User: What surface does the binder cover on this target, a MerR-family DNA-binding transcriptional regulator from Actinomycetes?

Target: MKSTAQAIGEVAGRFGLPANVLRHWESVGLLAPSRAEGRQRRYGPDDVYRIAVILRAKEAGLGLEEIGRMIATKDVGARRDVLRRQQATLARRIAEMQASLRLIECALECDHEDFTQCEDFRAVMTDRLAMAETGTVAETDAGLGGRRPASVMARRPRGGGRRGRAEDSSVCRAT

Starting binder: MLKIIEKDGQIYYIYIAKNGNIFIMYYDKKGRFVFIEYNADGDEIYKDVYEDWTVERHLSLLQ

Predicted structure:
Amino acid sequence: MKSTAQAIGEVAGRFGLPANVLRHWESVGLLAPSRAEGRQRRYGPDDVYRIAVILRAKEAGLGLEEIGRMIATKDVGARRDVLRRQQATLARRIAEMQASLRLIECALECDHEDFTQCEDFRAVMTDRLAMAETGTVAETDAGLGGRRPASVMARRPRGGGRRGRAEDSSVCRAT
Amino acid sequence: MLKIIEKDGQIYYIYIAKNGNIFIMYYDKKGRFVFIEYNADGDEIYKDVYEDWTVERHLSLLQ
């Protein structure tokens, strides 16, 4: 029933892509579908698999040029080096996002008028200041590590807060 | 290479791929994503309109 080869519109629809993306990937050497009658592209199972690999690599943050080099090389070591580099980049981005999430969670659980005075929030900011002074960097702010963050909230005065405290919330505590 | 230009109140996103193909992208008056592809010789080789697509998503797939 199902043919082993598909037309470009069928394959593009299968992956939720505009068909011209597949044509562009072919034009840069990532795909080589066969041609029926010299005009209609035919995608076999190996072509479909290659499209899925390209999509996963794009989701992992690789550019088309890097993907092309990995696919063209038979050197497993060279391919692993590219992937390890991207692994490190993603790990750093995850850590940054987790740190940001923790700051938001701390602020959400704090009932202080000035949440920058919460113990947990100050601890997170102290860690960021230490990183900035040592030049230890996440990918995004390496060049900025030597400056004082404009968001050093420890400088905000404290006031009598309306709901005055961040108790029981596991994220932020006032003292 | 990406260039952003404005002509007659319309913003166009122009991406020039390393193979010389040129991609022109913009949103029409109904907010639909319009895509036009030219080969390196300047011939238009494809044009389409998508209602649930964005310039950013398309660029990410071209790069």
């Amino acid at each position: 029933m199902k043919s082993t080869a598909q037309a470009i519109g069928e394959v593009a629809g299968r992956f939720g892509l505009p068909a011209n993306v597949l044509r562009h990937w072919e034009s840069v050497g990532l795909l080589a579908p066969s041609r029926a009658e010299g005009r209609q592209r035919r995608y076999g199972p190996d072509d479909v698999y290659r499209i899925a690999v390209i999509l996963r690599a794009k989701e992992a943050g690789l550019g088309l040029e890097e993907i092309g080099r990995m696919i063209a090389t038979k050197d497993v070591g060279a391919r692993r080096d590219v992937l390890r580099r991207q692994q490190a980049t993603l790990a750093r981005r995850i850590a940054e996002m987790q740190a940001s999430l923790r700051l938001i969670e701390c602020a959400l659980e704090c009932d202080h008028e000035d949440f920058t005075q919460c113990e947990d929030f100050r601890a997170v900011m102290t860690d960021r200041l230490a990183m900035a002074e040592t030049g230890t960097v996440a990918e995004t702010d390496a060049g900025l590590g030597g400056r004082r963050p404009a968001s050093v909230m420890a400088r905000r005065p404290r006031g009598g807060g309306r709901r005055g405290r961040a108790e029981d919330s596991s994220v932020c505590r006032a003292t | 290479m990406l260039k952003i230009i404005e002509k007659d109140g319309q913003i166009y996103y122009i991406y020039i791929a390393k193979n010389g193909n040129i991609f022109i992208m913009y949103y029409d008056k109904k907010g639909r994503f319009v895509f036009i592809e030219y080969n390196a010789d300047g011939d238009e080789i494809y044009k389409d309109v998508y209602e649930d697509w964005t310039v950013e998503r398309h660029l990410s797939l071209l790069q």

Reply: It covers a mostly helical patch: target P18 in a loop, the helix carrying N20, R23, H24 and S27, and a further stretch from K58 to E65. The binder meets it with strands, loops and a C-terminal helix. All structures and binding effects here are predictions, with no binder made or tested.

User: Taking the starting binder as the baseline, what does S60Q do in its helix?

Reply: It makes no appreciable difference in silico. Both residues hydrogen-bond to target K58 through the backbone, which any side chain could plausibly leave intact.

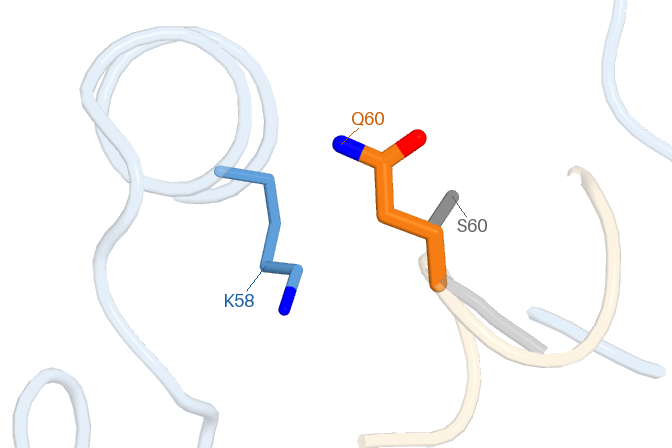
S60Q near target K58, with the old side chain gray, the new one orange and target residues blue. Throughout, dashed lines are the polar contacts of just the one model drawn; the description keeps to bonds found in a majority of the models.

User: What about L61R, next door?

Reply: It is predicted to destabilize the complex severely. Binder L61 packs against target L17 and V21, and its backbone hydrogen-bonds to W25. Arginine yields no reliable pose, perhaps because its charge suits those nonpolar neighbors poorly.

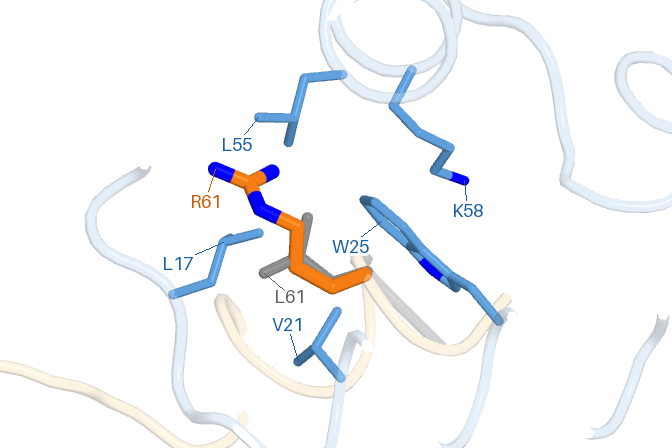
L61R with target L17, V21 and W25.

User: And L61W?

Reply: This underperforms badly in silico, with no dependable placement of the binder. Tryptophan is hydrophobic, but may be too bulky for leucine's space beside target L17 and V21.

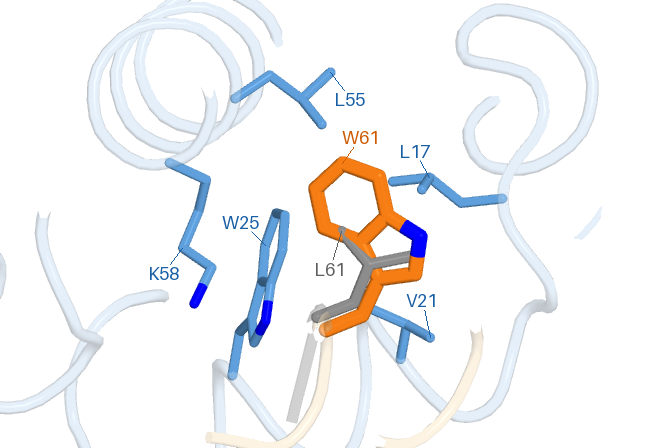
L61W with target L17, V21 and W25.

User: How does L61I/L62F fare?

Reply: The prediction is strong destabilization. Besides the L61 contacts, these mutations put at stake L62's packing and backbone hydrogen bond with target H24. The pose is uncertain, and neither mutation can be blamed individually.

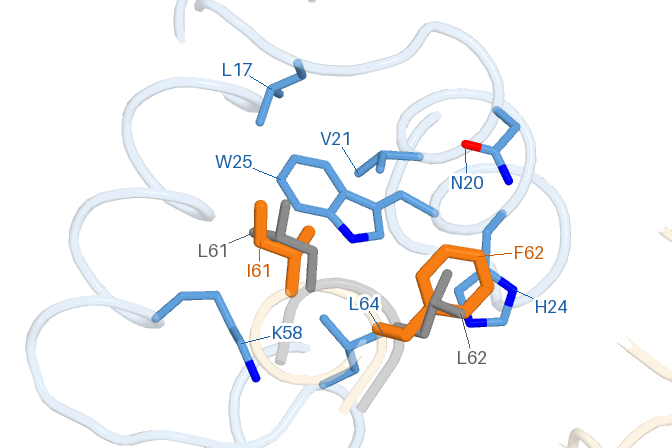
L61I/L62F with target V21, H24 and W25.

User: What happens with L61V?

Reply: It underperforms in silico, less drastically, and also lacks a trustworthy pose. Valine may be too short to reach target L17 and V21. Together, these variants suggest that leucine's shape matters as well as its hydrophobicity.

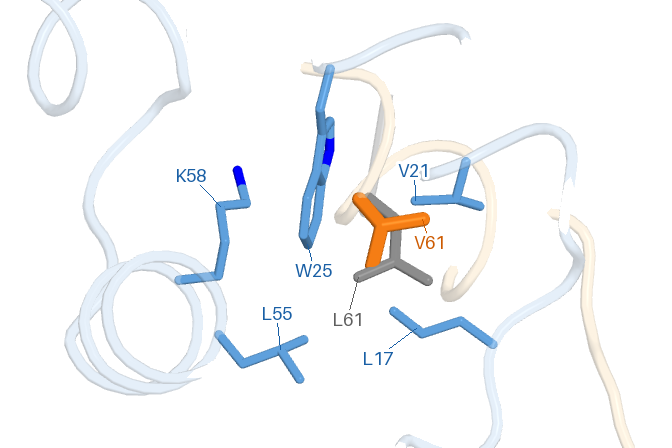
L61V with target L17, V21 and W25.

User: What about Q63T, at the binder's tip?

Reply: Predicted stability is essentially unchanged. Threonine keeps the backbone-to-backbone hydrogen bond with target L64, although binder L61 loses its packing on target L17.

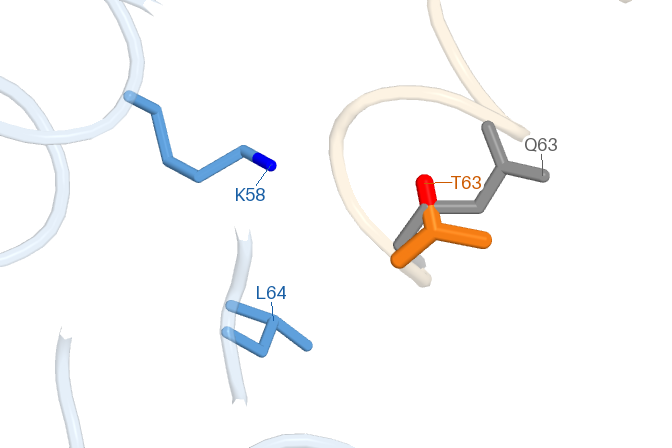
Q63T near target K58 and L64.

User: And the loop mutation W53N?

Reply: It is predicted to destabilize the complex. Tryptophan rests against target P18, and small, polar asparagine probably covers that ring poorly, though no reliable pose is available to confirm it.

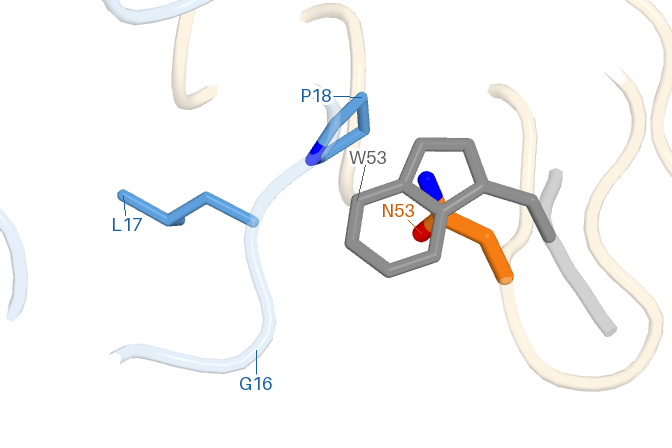
W53N near target L17 and P18.

User: What does F35Q/W53M do?

Reply: It performs on a par with the baseline in silico. Methionine still packs on target P18, suggesting that a sizable nonpolar side chain can suffice at 53. Strand residue Q35 keeps phenylalanine's packing on target N20 and adds a hydrogen bond, while binder R57 gains one to target G16's backbone. These additions bring no net benefit, so the baseline stands.

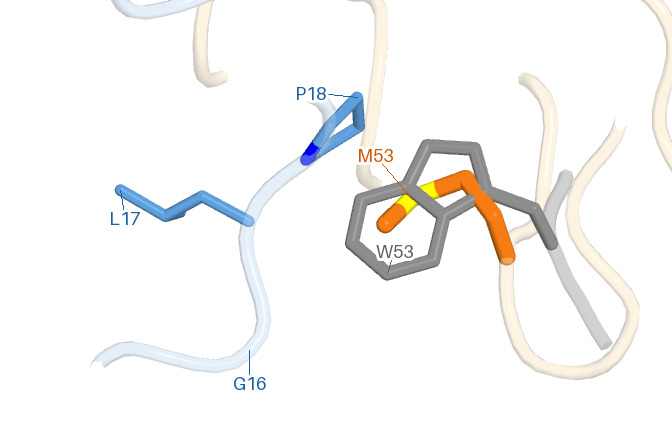
W53M near target G16, L17 and P18.

User: How about E37D/L62S?

Reply: The pair underperforms heavily in silico, leaving the pose unresolved. Strand residue E37 forms a salt bridge with target R23, and L62 packs on target H24. Shorter side chains might compromise either contact, but the trial cannot separate them.

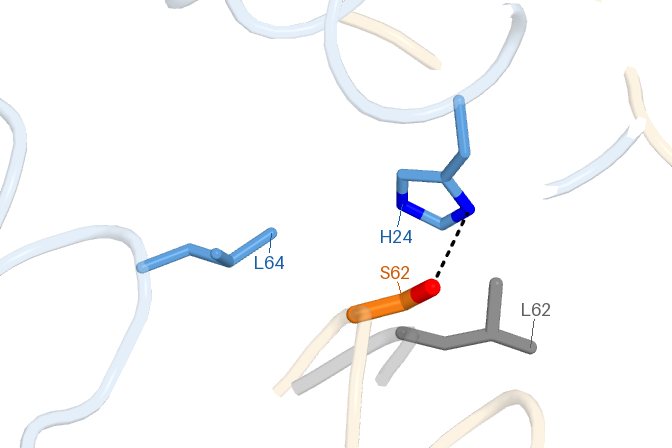
L62S near target H24 and L64.

User: And E37M/Y50L, both on strands?

Reply: Together they outperform the baseline in silico and are carried forward. M37 trades the salt bridge for packing on target N20, R23 and H24, while L50 keeps tyrosine's contact with target P18. Binder N21 gains hydrogen bonds to target H24 and S27, and binder N19 to S27's backbone. Polar residues offer surfaces to pack against too, which may suit flexible methionine, but the credit belongs to the pair.

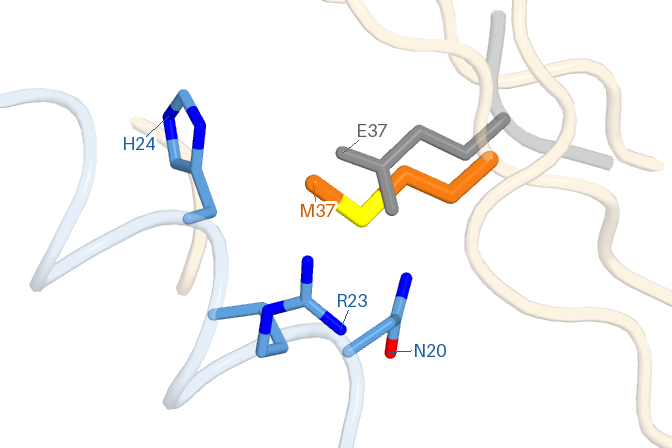
E37M with target N20, R23 and H24.

User: What does L61R do on this baseline?

Reply: Severe destabilization is again predicted, with no credible pose. The strand mutations apparently cannot make up for losing leucine against target L17 and V21.

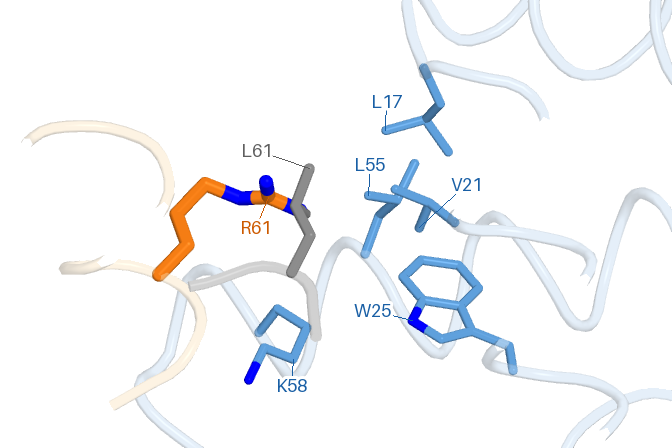
L61R, laid onto the earlier design's pose, with target L17, V21 and W25.

User: What about Q63E?

Reply: It comes out about level in silico and is not kept. The backbone bond to target L64 persists, joined by a backbone hydrogen bond to target K58. As with threonine, the main chain seems to do the work.

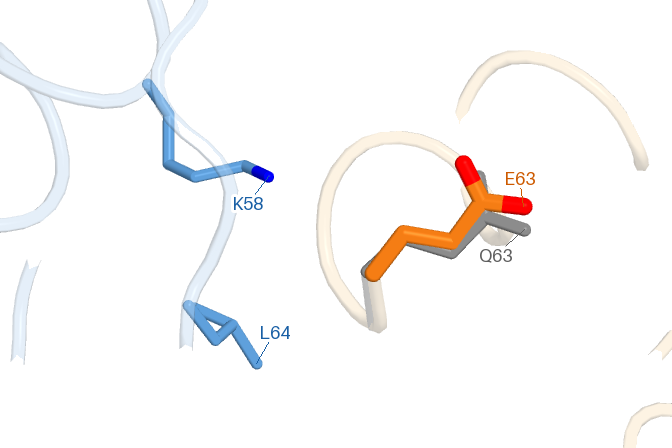
Q63E near target K58 and L64.

User: How does N21Y, on a strand, compare?

Reply: It underperforms in silico. Asparagine hydrogen-bonds to target H24 and S27, whereas tyrosine only packs on S27. A compact amide appears to match these polar partners better.

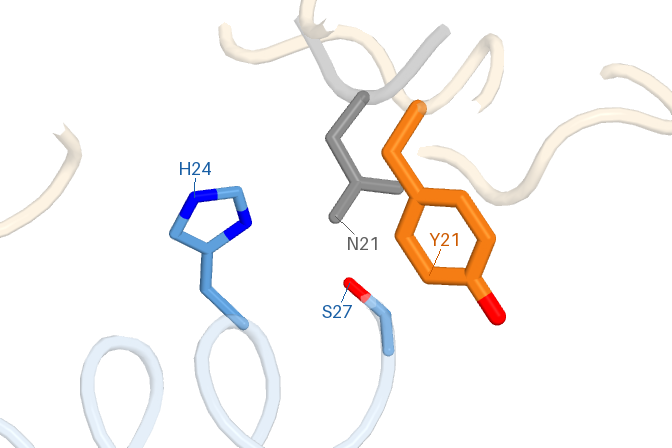
N21Y with target H24 and S27.

User: And A17R/L50Y?

Reply: These mutations are predicted to destabilize the complex. Strand residue A17 only grazes target H24; arginine instead hydrogen-bonds to S27, and Y50 still packs on target P18. The binder shifts, gaining W53 packing on target L17 and L61 packing on W25. However, binder K18 loses its salt bridge to target E65, and binder N19 its bonds to S27. Those losses may outweigh the gains, though neither mutation is isolated.

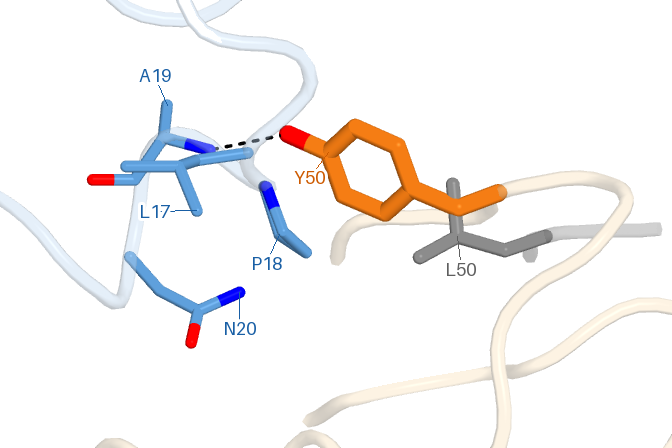
L50Y near target L17, P18, A19 and N20.

User: What happens with N19Y, in a loop?

Reply: The complex is predicted to be less stable. Asparagine hydrogen-bonds to target S27, including its backbone. Tyrosine packs on target V28 instead, apparently a poor exchange for those directional bonds.

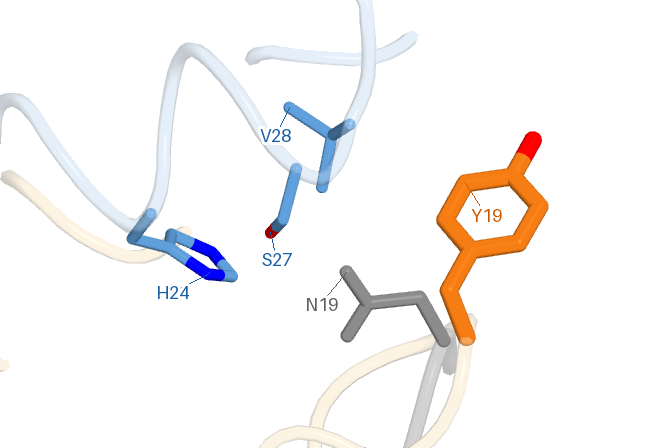
N19Y with target H24, S27 and V28.

User: What about Y46D, on a strand?

Reply: It is predicted to stabilize the complex and joins the baseline. Tyrosine packs on target A19 and N20. Aspartate still touches N20, hydrogen-bonds to its backbone and forms a salt bridge with target R23, while binder I45 stops packing on R23. An acid plausibly helps here because M37 has left that arginine without its earlier partner.

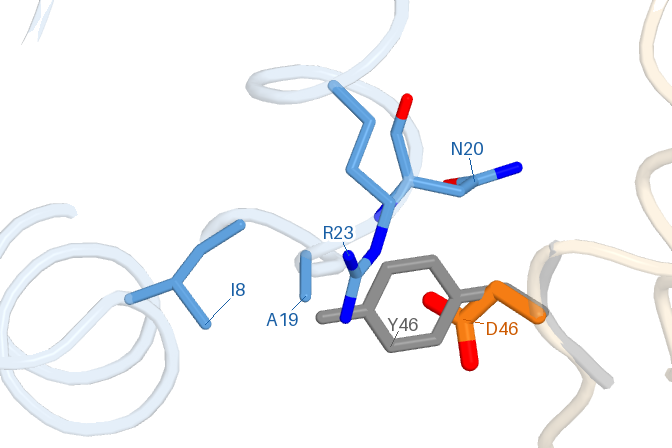
Y46D with target A19, N20 and R23.

User: And H58Y, in the helix?

Reply: It outperforms the baseline in silico and is kept. Tyrosine retains histidine's packing on target P18 and hydrogen bond to N20, and extends the packing to N20 and V21. Binder I45 also gains a backbone hydrogen bond to target R23. The larger ring likely fills this spot better while still offering a polar group.

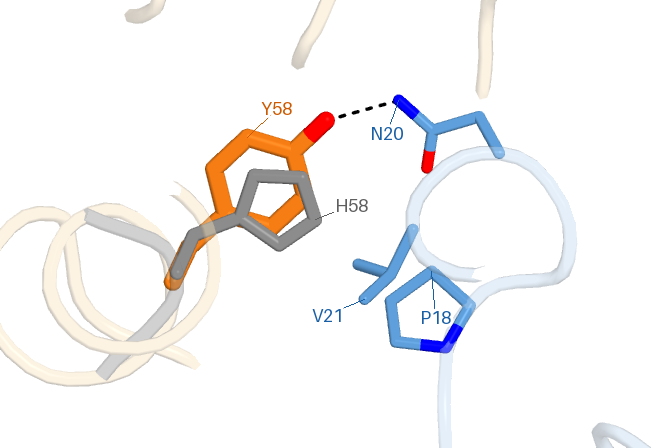
H58Y with target P18, N20 and V21.

User: What does K18H/N19T do?

Reply: A large destabilization is predicted. The salt bridge to target E65 and the loop's hydrogen bonds to S27 disappear, leaving H18 brushing target V28 and T19 brushing S27 and V28. Binder N21 also loses its bond to target H24. Histidine is shorter than lysine and mostly neutral, and threonine lacks asparagine's amide, so both could contribute.

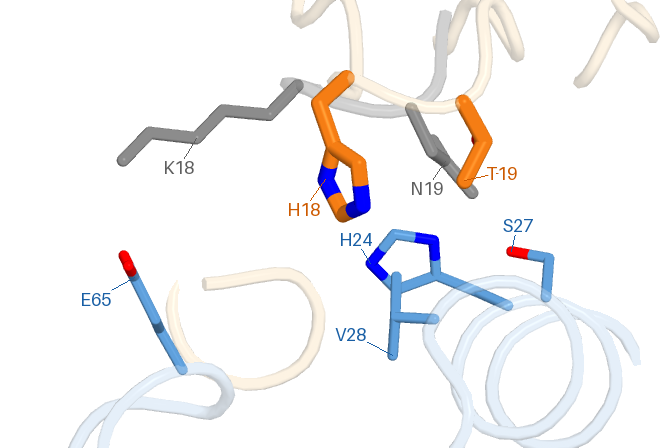
K18H/N19T with target H24, S27, V28 and E65.

User: How about I22T, on a strand?

Reply: Predicted stability stays about the same, as does the baseline. Neither side chain makes steady contact with the target.

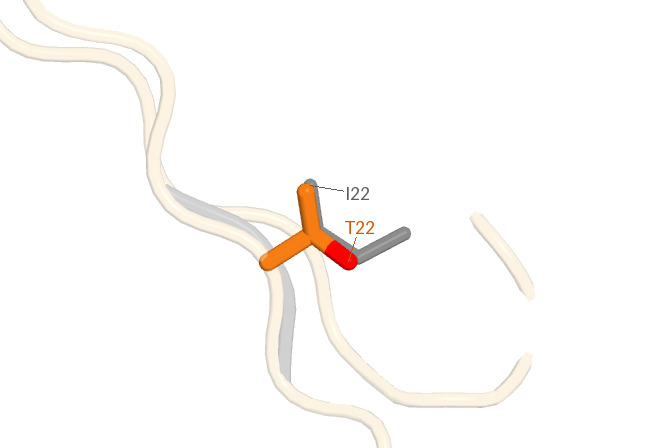
I22T, with no target residue close enough to be drawn.

User: Which design is best overall?

Reply: The one carrying E37M/Y46D/Y50L/H58Y, which far outperforms the start in silico and has a confidently predicted interface.

Final binder: MLKIIEKDGQIYYIYIAKNGNIFIMYYDKKGRFVFIMYNADGDEIDKDVLEDWTVERYLSLLQ

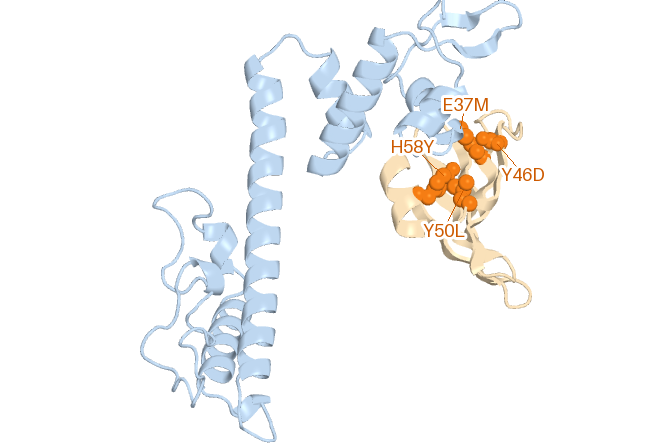
The final complex, with the target pale blue, the binder pale orange and side chains that differ from the start as orange spheres.

User: So what does this target want from a binder?

Reply: The predictions favor close packing around target L17, P18 and V21: leucine at binder 61, tyrosine at 58 and a sizable nonpolar residue at 53. They also favor polar anchors, with asparagines at binder 19 and 21 for target S27 and H24, and probably lysine at 18 for target E65.

Along target N20, R23 and H24, they favor methionine at binder 37, tried together with leucine at 50, and aspartate at 46. That aspartate retains only its N20 packing in the final model, so its salt bridge is an uncertain explanation. Binder F23 and L62 pack on target H24, though neither is changed alone. Positions 22, 60 and 63 tolerate the substitutions tried.

The predictions argue against charge, extra bulk or shortening at binder 61, asparagine at 53, and tyrosine at 19 or 21. New contacts are a poor bargain when they appear to cost those anchors.